# Editing a minibinder against a DUF4158 domain-containing protein

The target is a DUF4158 domain-containing protein from a Poribacteria bacterium.

Target sequence: MPKPTASTTYFFTQAEHEILKSICAYMVGVPCDTALDIPVITIDTFVKQLPKTLRTQLRFALFLFQWAPVIFIGKLRHFTQLDPPDAVRYIDTWAKSRLGVRRKLFRGLRDIAFLGYYSAR

Starting binder sequence: MLKKLIKKQKENKKIMKIILKLIKKKEKNGAIVAYSAFALFILQNPEIEEEYKKIVFKYSGDEHKEEAKEELKEAKKFKKEVKKELKK

Here is the predicted structure of the unmutated complex.
């Protein structure tokens, strides 16, 4: 009887999973802890079934979201390094951006976080 | 309890296949907007629908409230499309 070492193949990296976990926490309003591990795995499972163009857009959105606090709120920190007040303000800059593409990327991340969190319940 | 979980998983899997089919059909129009269609799992559970609406309006603020209303109309329209595909 083989050990269950055959892992589920994830689309997102572990670093991307941490970004998604933090997004879930802020978007839904819950603590960022291990209770979000299953929601994040659910997101990964759904996203890897999406068309390549959408998967690529989501990966790009995560990259921008993690790295752009320097650009949009003048902090020398990635999104996951932000203190809660700064993270909330940063998220608000995406949600209410004058750039329609930025608002649409945010809404995609929001919907996926919501899907992951609530579809596992 | 186990039968209820298995039925929920089978139903979610079927709905997911339909959603993926519709997203592929709408590829150019739905790159980012297609993500709002994922709320369909949530709309099957009315209590979760209220939480979804709260989050949509929370982040739109007054500044983009009309866009948020359009977003919810699109989700409702997509829900109808999924329901039609389920009946086939």
């Amino acid at each position: 009887m083989p050990k269950p070492t055959a892992s589920t193949t994830y689309f997102f990296t572990q670093a991307e999973h941490e970004i998604l976990k933090s997004i879930c926490a802020y978007m839904v309003g819950v603590p960022c802890d291990t209770a979000l591990d299953i929601p994040v795995i659910t997101i990964d499972t759904f996203v890897k079934q999406l068309p390549k163009t959408l998967r690529t857009q989501l990966r790009f959105a995560l990259f921008l979201f993690q790295w752009a606090p320097v650009i949009f709120i003048g902090k020398l920190r990635h999104f996951t390094q932000l203190d809660p007040p700064d993270a909330v303000r940063y998220i608000d800059t995406w949600a209410k951006s004058r750039l329609g593409v930025r608002r649409k990327l945010f809404r995609g991340l929001r919907d996926i976080a919501f899907l992951g969190y609530y579809s596992a319940r | 309890m186990l039968k209820k979980l298995i039925k929920k998983q089978k139903e979610n899997k079927k709905i997911m296949k339909i959603i993926l089919k519709l997203i592929k059909k709408k590829e150019k129009n739905g790159a980012i907007v297609a993500y709002s269609a994922f709320a369909l799992f949530i709309l099957q559970n009315p209590e979760i629908e209220e939480e979804y609406k709260k989050i949509v309006f929370k982040y739109s603020g007054d500044e983009h409230k009309e866009e948020a209303k359009e977003e919810l109309k699109e989700a409702k329209k997509f829900k109808k499309e999924v329901k039609k595909e389920l009946k086939k």

All structures and binding changes here are computed rather than measured, reflecting how a predictive model judges each variant's interface.

## Ala31 to Trp, Glu71 to Asp

With tryptophan in place of Ala31 and aspartate in place of Glu71, the binder is rated about the same. Where alanine only grazes the target, the indole lies against target Gln57, Leu58, Lys104, Leu105 and Gly108. The shorter acid keeps the salt bridges to target Arg107 and Arg110. Added contact brings no evident net gain, and the starting design remains the current lead.

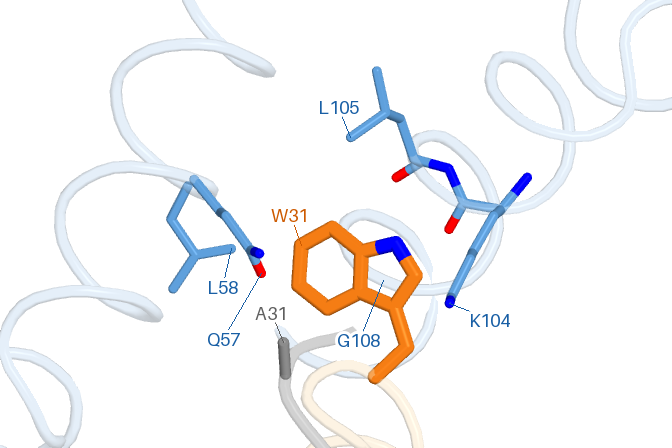
Tryptophan (orange) in place of binder Ala31 (gray, overlaid on the new pose), with target Gln57, Leu58, Lys104 and Leu105 in blue. In every panel, a dashed line is a polar contact in that particular model; the text counts only contacts that most of the models share.

## Lys8 to Leu, Ile23 to Phe, Tyr59 to Ile

Leucine in place of Lys8, phenylalanine in place of Ile23 and isoleucine in place of Tyr59 are strongly disfavored by the calculation. No reliable complex emerges, so only the old contacts offer clues. Binder Tyr59 hydrogen-bonds to the backbone of target Tyr26 and rests among target Met27, Ile91, Ala95 and Phe106. Isoleucine may be too short for this role, though the other edits could also be responsible.

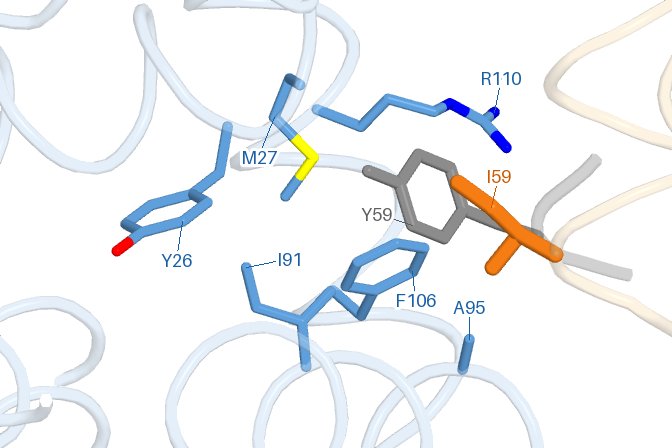
Isoleucine in place of binder Tyr59, with target Tyr26, Met27, Ile91 and Phe106.

## Glu51 to Arg, Ile55 to Val, Glu67 to Arg

A variant with arginine in place of Glu51, valine in place of Ile55 and arginine in place of Glu67 is disfavored. In the binder's third helix, Arg51 gains a hydrogen bond to target Tyr118, and Val55 still meets target Arg110 and Phe114. The likelier cost lies in the fourth helix, where Arg67 gives up salt bridges to target Arg103 and Arg107 and sets a positive charge beside the former.

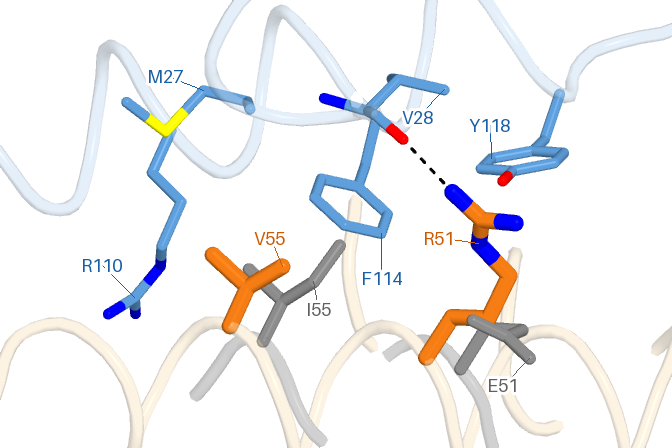
Valine in place of binder Ile55 and arginine in place of Glu51, with target Met27, Arg110, Phe114 and Tyr118.

## Ile23 to Val, Tyr52 to Leu, Glu67 to Val

Combining valine in place of Ile23, leucine in place of Tyr52 and valine in place of Glu67 is heavily disfavored, and the binder cannot be placed with confidence. Leucine cannot reproduce tyrosine's hydrogen bond to target Asp111, nor can valine form glutamate's salt bridges. Leaving these target charges without partners plausibly contributes.

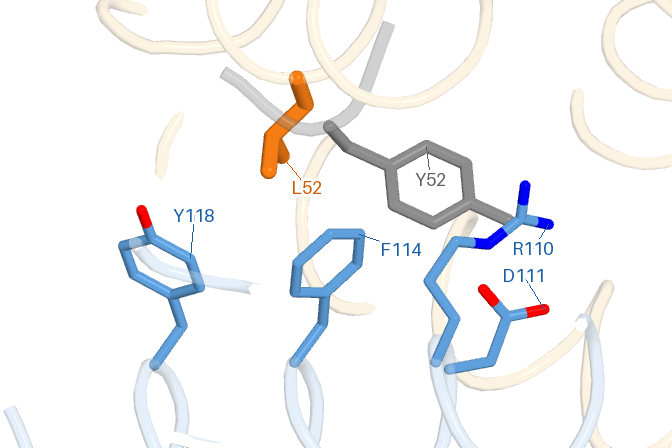
Leucine in place of binder Tyr52, with target Arg110, Asp111 and Phe114.

## Glu27 to Asp, Ile32 to Arg, Gly61 to Lys

Aspartate in place of Glu27, arginine in place of Ile32 and lysine in place of Gly61 are together disfavored. In a binder loop, Ile32 leans on target Lys104, whereas arginine finds no lasting partner, perhaps because of charge repulsion. Lys61 reaches target Lys96, but the binder shifts and its Phe38 leaves target Phe46 and Leu115.

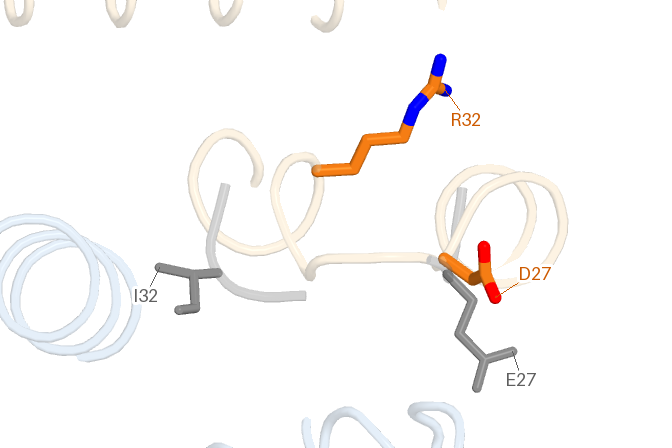
Arginine in place of binder Ile32 and aspartate in place of Glu27, with the old binder overlaid on the new pose.

## Leu20 to His, Phe38 to Met

Histidine in place of Leu20 and methionine in place of Phe38 leave the prediction essentially unchanged. Histidine keeps leucine's contacts with target Gln49 and Leu50. Methionine retains target Leu115 but loses Phe46, Leu50 and Ile112, so the contacts do not explain this tolerance. The starting design is still the current lead.

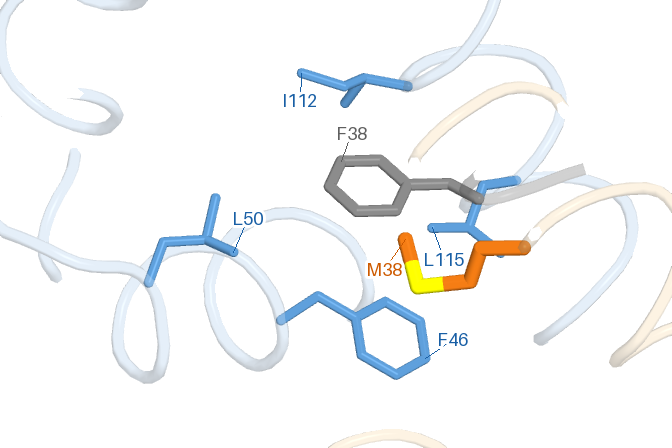
Methionine in place of binder Phe38, with target Phe46, Leu50, Ile112 and Leu115.

## Ala34 to Ser, Tyr52 to His, Tyr59 to Gln

The variant with serine in place of Ala34, histidine in place of Tyr52 and glutamine in place of Tyr59 is favored by the calculation and becomes the current lead. Binder Gln59 gives up target Tyr26, Met27 and Ile91, stays against Ala95 and Phe106, and gains a hydrogen bond to Arg110. A flexible amide may suit this boundary between nonpolar and charged surface. Binder His52 preserves the hydrogen bond to target Asp111, while Ser34 makes no persistent contact. No edit can be credited alone.

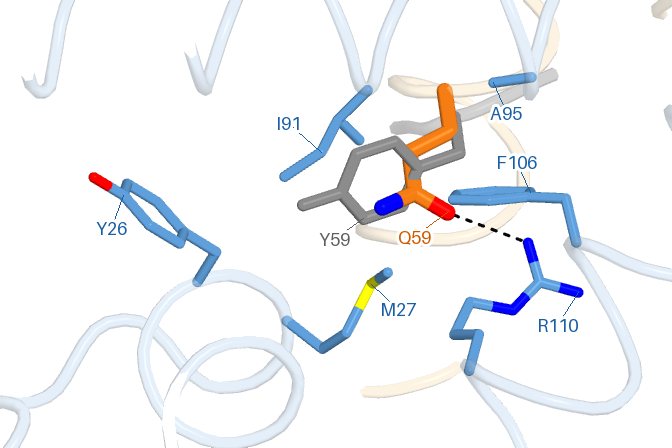
Glutamine in place of binder Tyr59, with target Ala95, Phe106 and Arg110.

## Ile48 to Glu, Gln59 to Tyr

With glutamate in place of Ile48 and tyrosine in place of Gln59, the design is disfavored. Glu48 stays against target Tyr118 and adds a salt bridge to target Arg121, but the restored tyrosine lacks the hydrogen bond to target Arg110. Either that loss or the cost of partly burying an acid could outweigh the new ion pair.

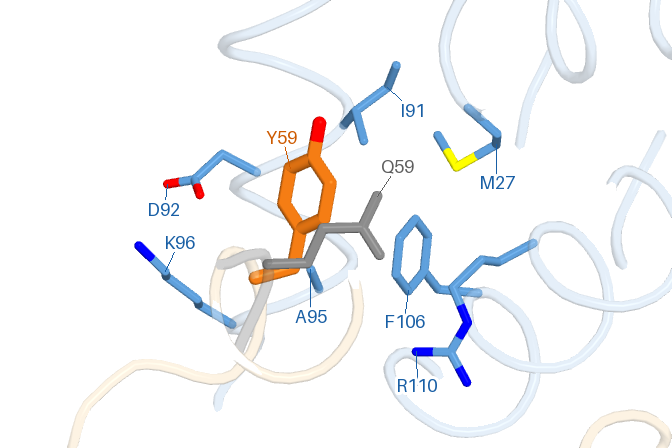
Tyrosine in place of binder Gln59, with target Ile91, Ala95, Phe106 and Arg110.

## Ala31 to Glu, Leu40 to Tyr

Glutamate in place of Ala31 and tyrosine in place of Leu40 are favored, and both enter the current lead. Neither position contacts the target consistently, before or after, so the effect is presumably indirect. Binder Lys8 and Asn12 gain hydrogen bonds to the target backbone at Arg121 and Ser119 respectively, while binder His52 loses its bond to target Asp111.

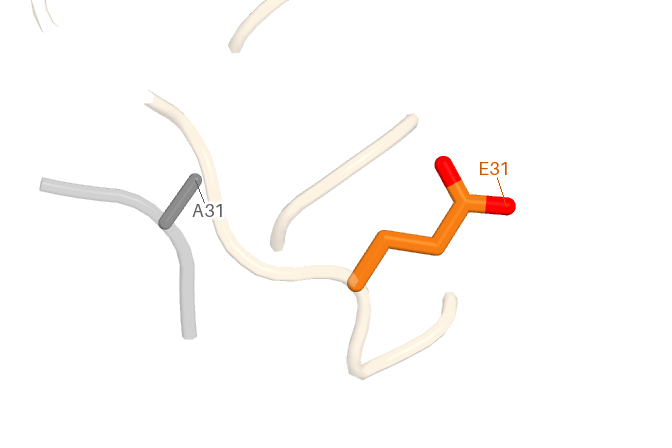
Glutamate in place of binder Ala31, with the old binder overlaid on the new pose.

## Glu27 to Ser, Glu67 to Asn

Pairing serine in place of Glu27 with asparagine in place of Glu67 is strongly disfavored. Serine only brushes target Pro51, on which the glutamate rests, and neutral asparagine loses the salt bridges to target Arg103 and Arg107. The backbone bonds made by binder Lys8 and Asn12 also disappear. Removing the charge at position 67 may thus be costly even without reversing it.

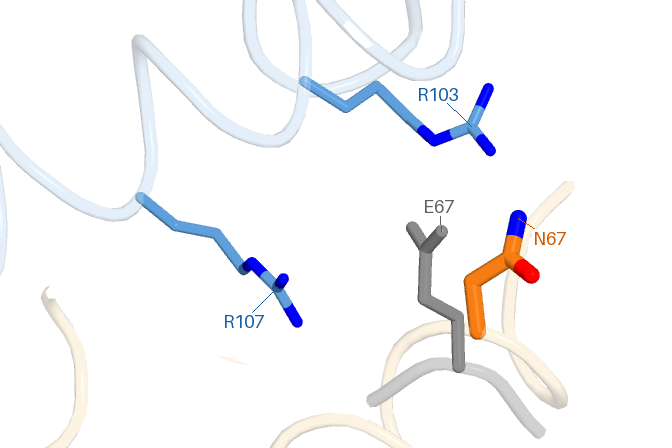
Asparagine in place of binder Glu67, with target Arg103 and Arg107.

## Tyr35 to Phe, Gln59 to Tyr

Given phenylalanine in place of Tyr35 and tyrosine in place of Gln59, the calculation disfavors the variant. In the binder's second helix, Phe35 picks up target Leu54 and Leu105 but has no hydroxyl for the hydrogen bond to target Gln57. Tyr59 forfeits bonds to target Lys96 and Arg110. The extra nonpolar contact apparently does not repay these polar losses.

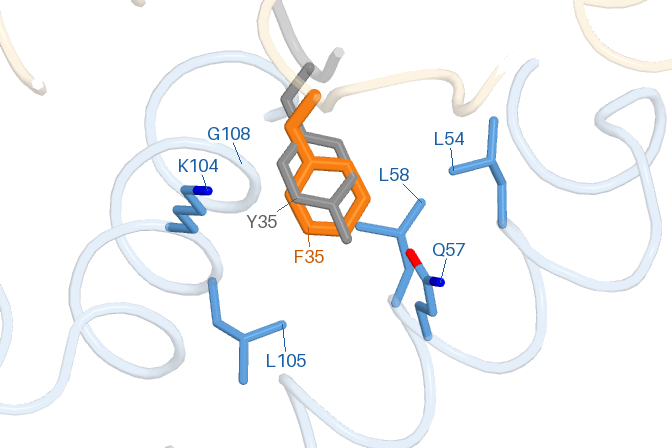
Phenylalanine in place of binder Tyr35, with target Leu54, Gln57, Leu58 and Leu105.

## His64 to Trp, Ala75 to Lys

Tryptophan in place of His64 and lysine in place of Ala75 are favored and carried into the current lead. From its loop, Trp64 keeps histidine's contacts with target Lys96 and Arg103 and adds a hydrogen bond to the Lys96 backbone. A broad indole may suit these long side chains. Lys75 forms a salt bridge with target Asp111, which alanine does not reach, although it also approaches the positive target Arg110. Either edit or both may supply the gain.

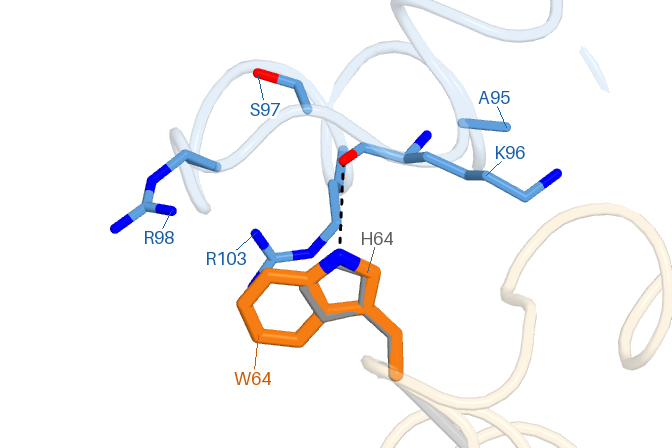
Tryptophan in place of binder His64, with target Lys96 and Arg103.

## Gly30 to Ile, Trp64 to His

A variant with isoleucine in place of Gly30 and histidine in place of Trp64 is disfavored. His64 keeps the same partners as tryptophan, and Ile30 newly engages target Gln57, Leu58, Lys104 and Leu105. The binder shifts, however, pulling its Ile19 from target Phe46 and its Glu27 from target Pro51. A branched residue in place of a loop glycine may gain local contact at the expense of overall fit.

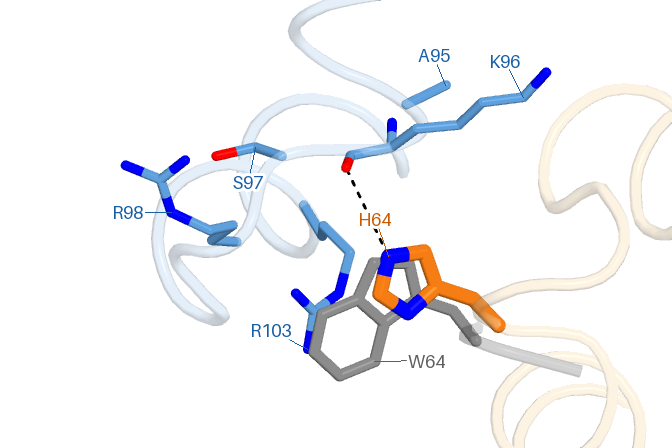
Histidine in place of binder Trp64, with target Lys96 and Arg103.

## Ile23 to Asp, Trp64 to Glu

Aspartate in place of Ile23 and glutamate in place of Trp64 are disfavored by a wide margin. Asp23 abandons target Leu50 and Pro51, a nonpolar patch with little to offer a carboxylate. Glu64 only skims target Lys96 and Arg103 despite their opposite charge, and the binder moves. Lost packing at both sites is a likely cause.

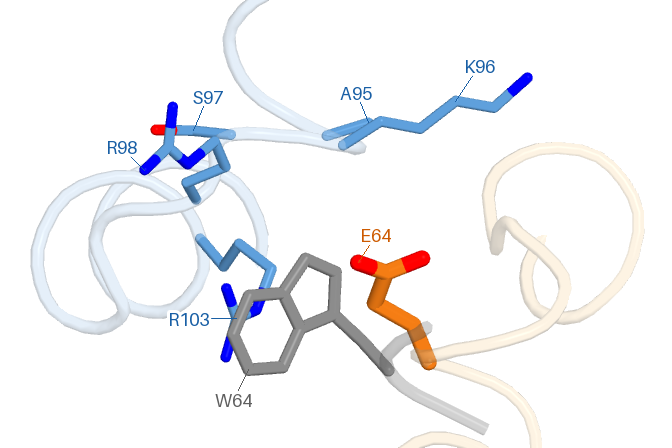
Glutamate in place of binder Trp64, with target Lys96, Ser97 and Arg103.

## Phe38 to Leu, Glu67 to Phe

With leucine in place of Phe38 and phenylalanine in place of Glu67, the variant is strongly disfavored. Leucine holds target Phe46 and Leu115 but loses Leu50, Leu58, Asp111 and Ile112. Binder Phe67 lies against target Arg103 but cannot form salt bridges. Since methionine at 38 is tolerated in an earlier background, the missing acid is the stronger suspect.

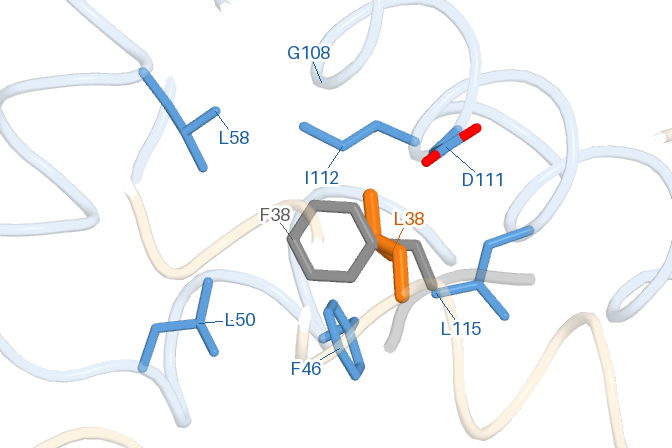
Leucine in place of binder Phe38, with target Phe46, Leu50, Ile112 and Leu115.

## Val33 to Ser, Tyr35 to Phe, His52 to Tyr

Serine in place of Val33, phenylalanine in place of Tyr35 and tyrosine in place of His52 are disfavored by the calculation. Ser33 lets go of target Leu54, and Phe35 loses the bond to target Gln57, settling toward target Leu50 and Ile112. Binder Tyr52 regains a hydrogen bond to target Asp111, which seems insufficient compensation.

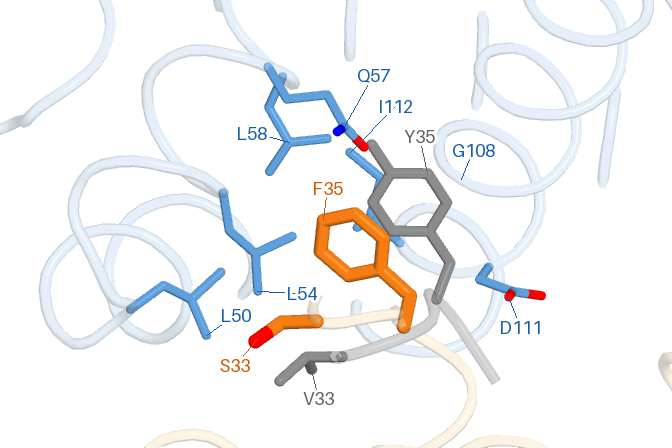
Phenylalanine in place of binder Tyr35 and serine in place of Val33, with target Leu50, Leu54, Gln57 and Ile112.

## Lys28 to Leu, Gly30 to Ile, Trp64 to His

The combination of leucine in place of Lys28, isoleucine in place of Gly30 and histidine in place of Trp64 is heavily disfavored, yielding no trustworthy complex. The latter two edits cost less on their own, which points to Leu28 for the further decline. Contacts do not explain it, as binder Lys28 has no stable target partner.

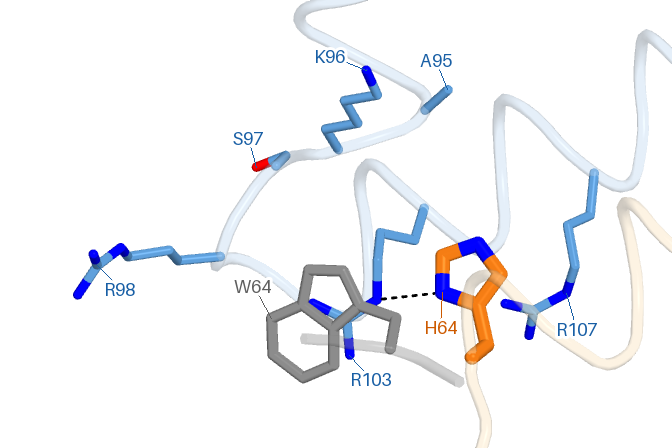
Histidine in place of binder Trp64, with target Lys96, Arg103 and Arg107.

## The resulting design

The best design is the variant that introduces Trp64 and Lys75, which also inherits Glu31, Ser34, Tyr40, His52 and Gln59. It is strongly favored over the start, and its interface is predicted with confidence.

Final binder sequence: MLKKLIKKQKENKKIMKIILKLIKKKEKNGEIVSYSAFAYFILQNPEIEEEHKKIVFKQSGDEWKEEAKEELKEKKKFKKEVKKELKK

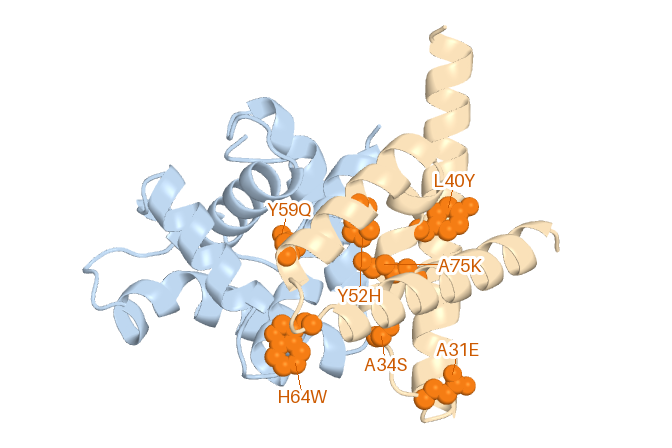
The final complex, with the target pale blue, the binder pale orange and side chains that differ from the start as orange spheres.

## What this target wants from a binder

Because edits always come in groups, preferences at single positions are inferences. The predictions favor nonpolar side chains at binder Met16, Ile19, Ile23 and Phe38, covering the patch around target Phe46, Leu50, Pro51 and Leu115. There is some latitude, since histidine at 20 with methionine at 38 is tolerated. Binder Ile42, Ile48 and His52 extend the packing over target Phe114 and Tyr118.

Opposite target Arg103, Arg107 and Arg110, the predictions favor acids: glutamate at binder position 67, whose every tested replacement occurs in a disfavored variant, and glutamate or aspartate at 71. They also favor side chains that both pack and hydrogen-bond, namely binder Tyr35 at target Gln57, Gln59 at target Arg110 and Trp64 at target Lys96, the last accompanied by Lys75 facing target Asp111.

The calculations argue against neutralizing or reversing the charge at binder position 67, putting acids at 23 and 64, removing the hydroxyl at 35, restoring tyrosine at 59, or placing bulky nonpolar residues at 28 and 30. New local contacts tend not to improve predicted binding when they displace the rest of the interface.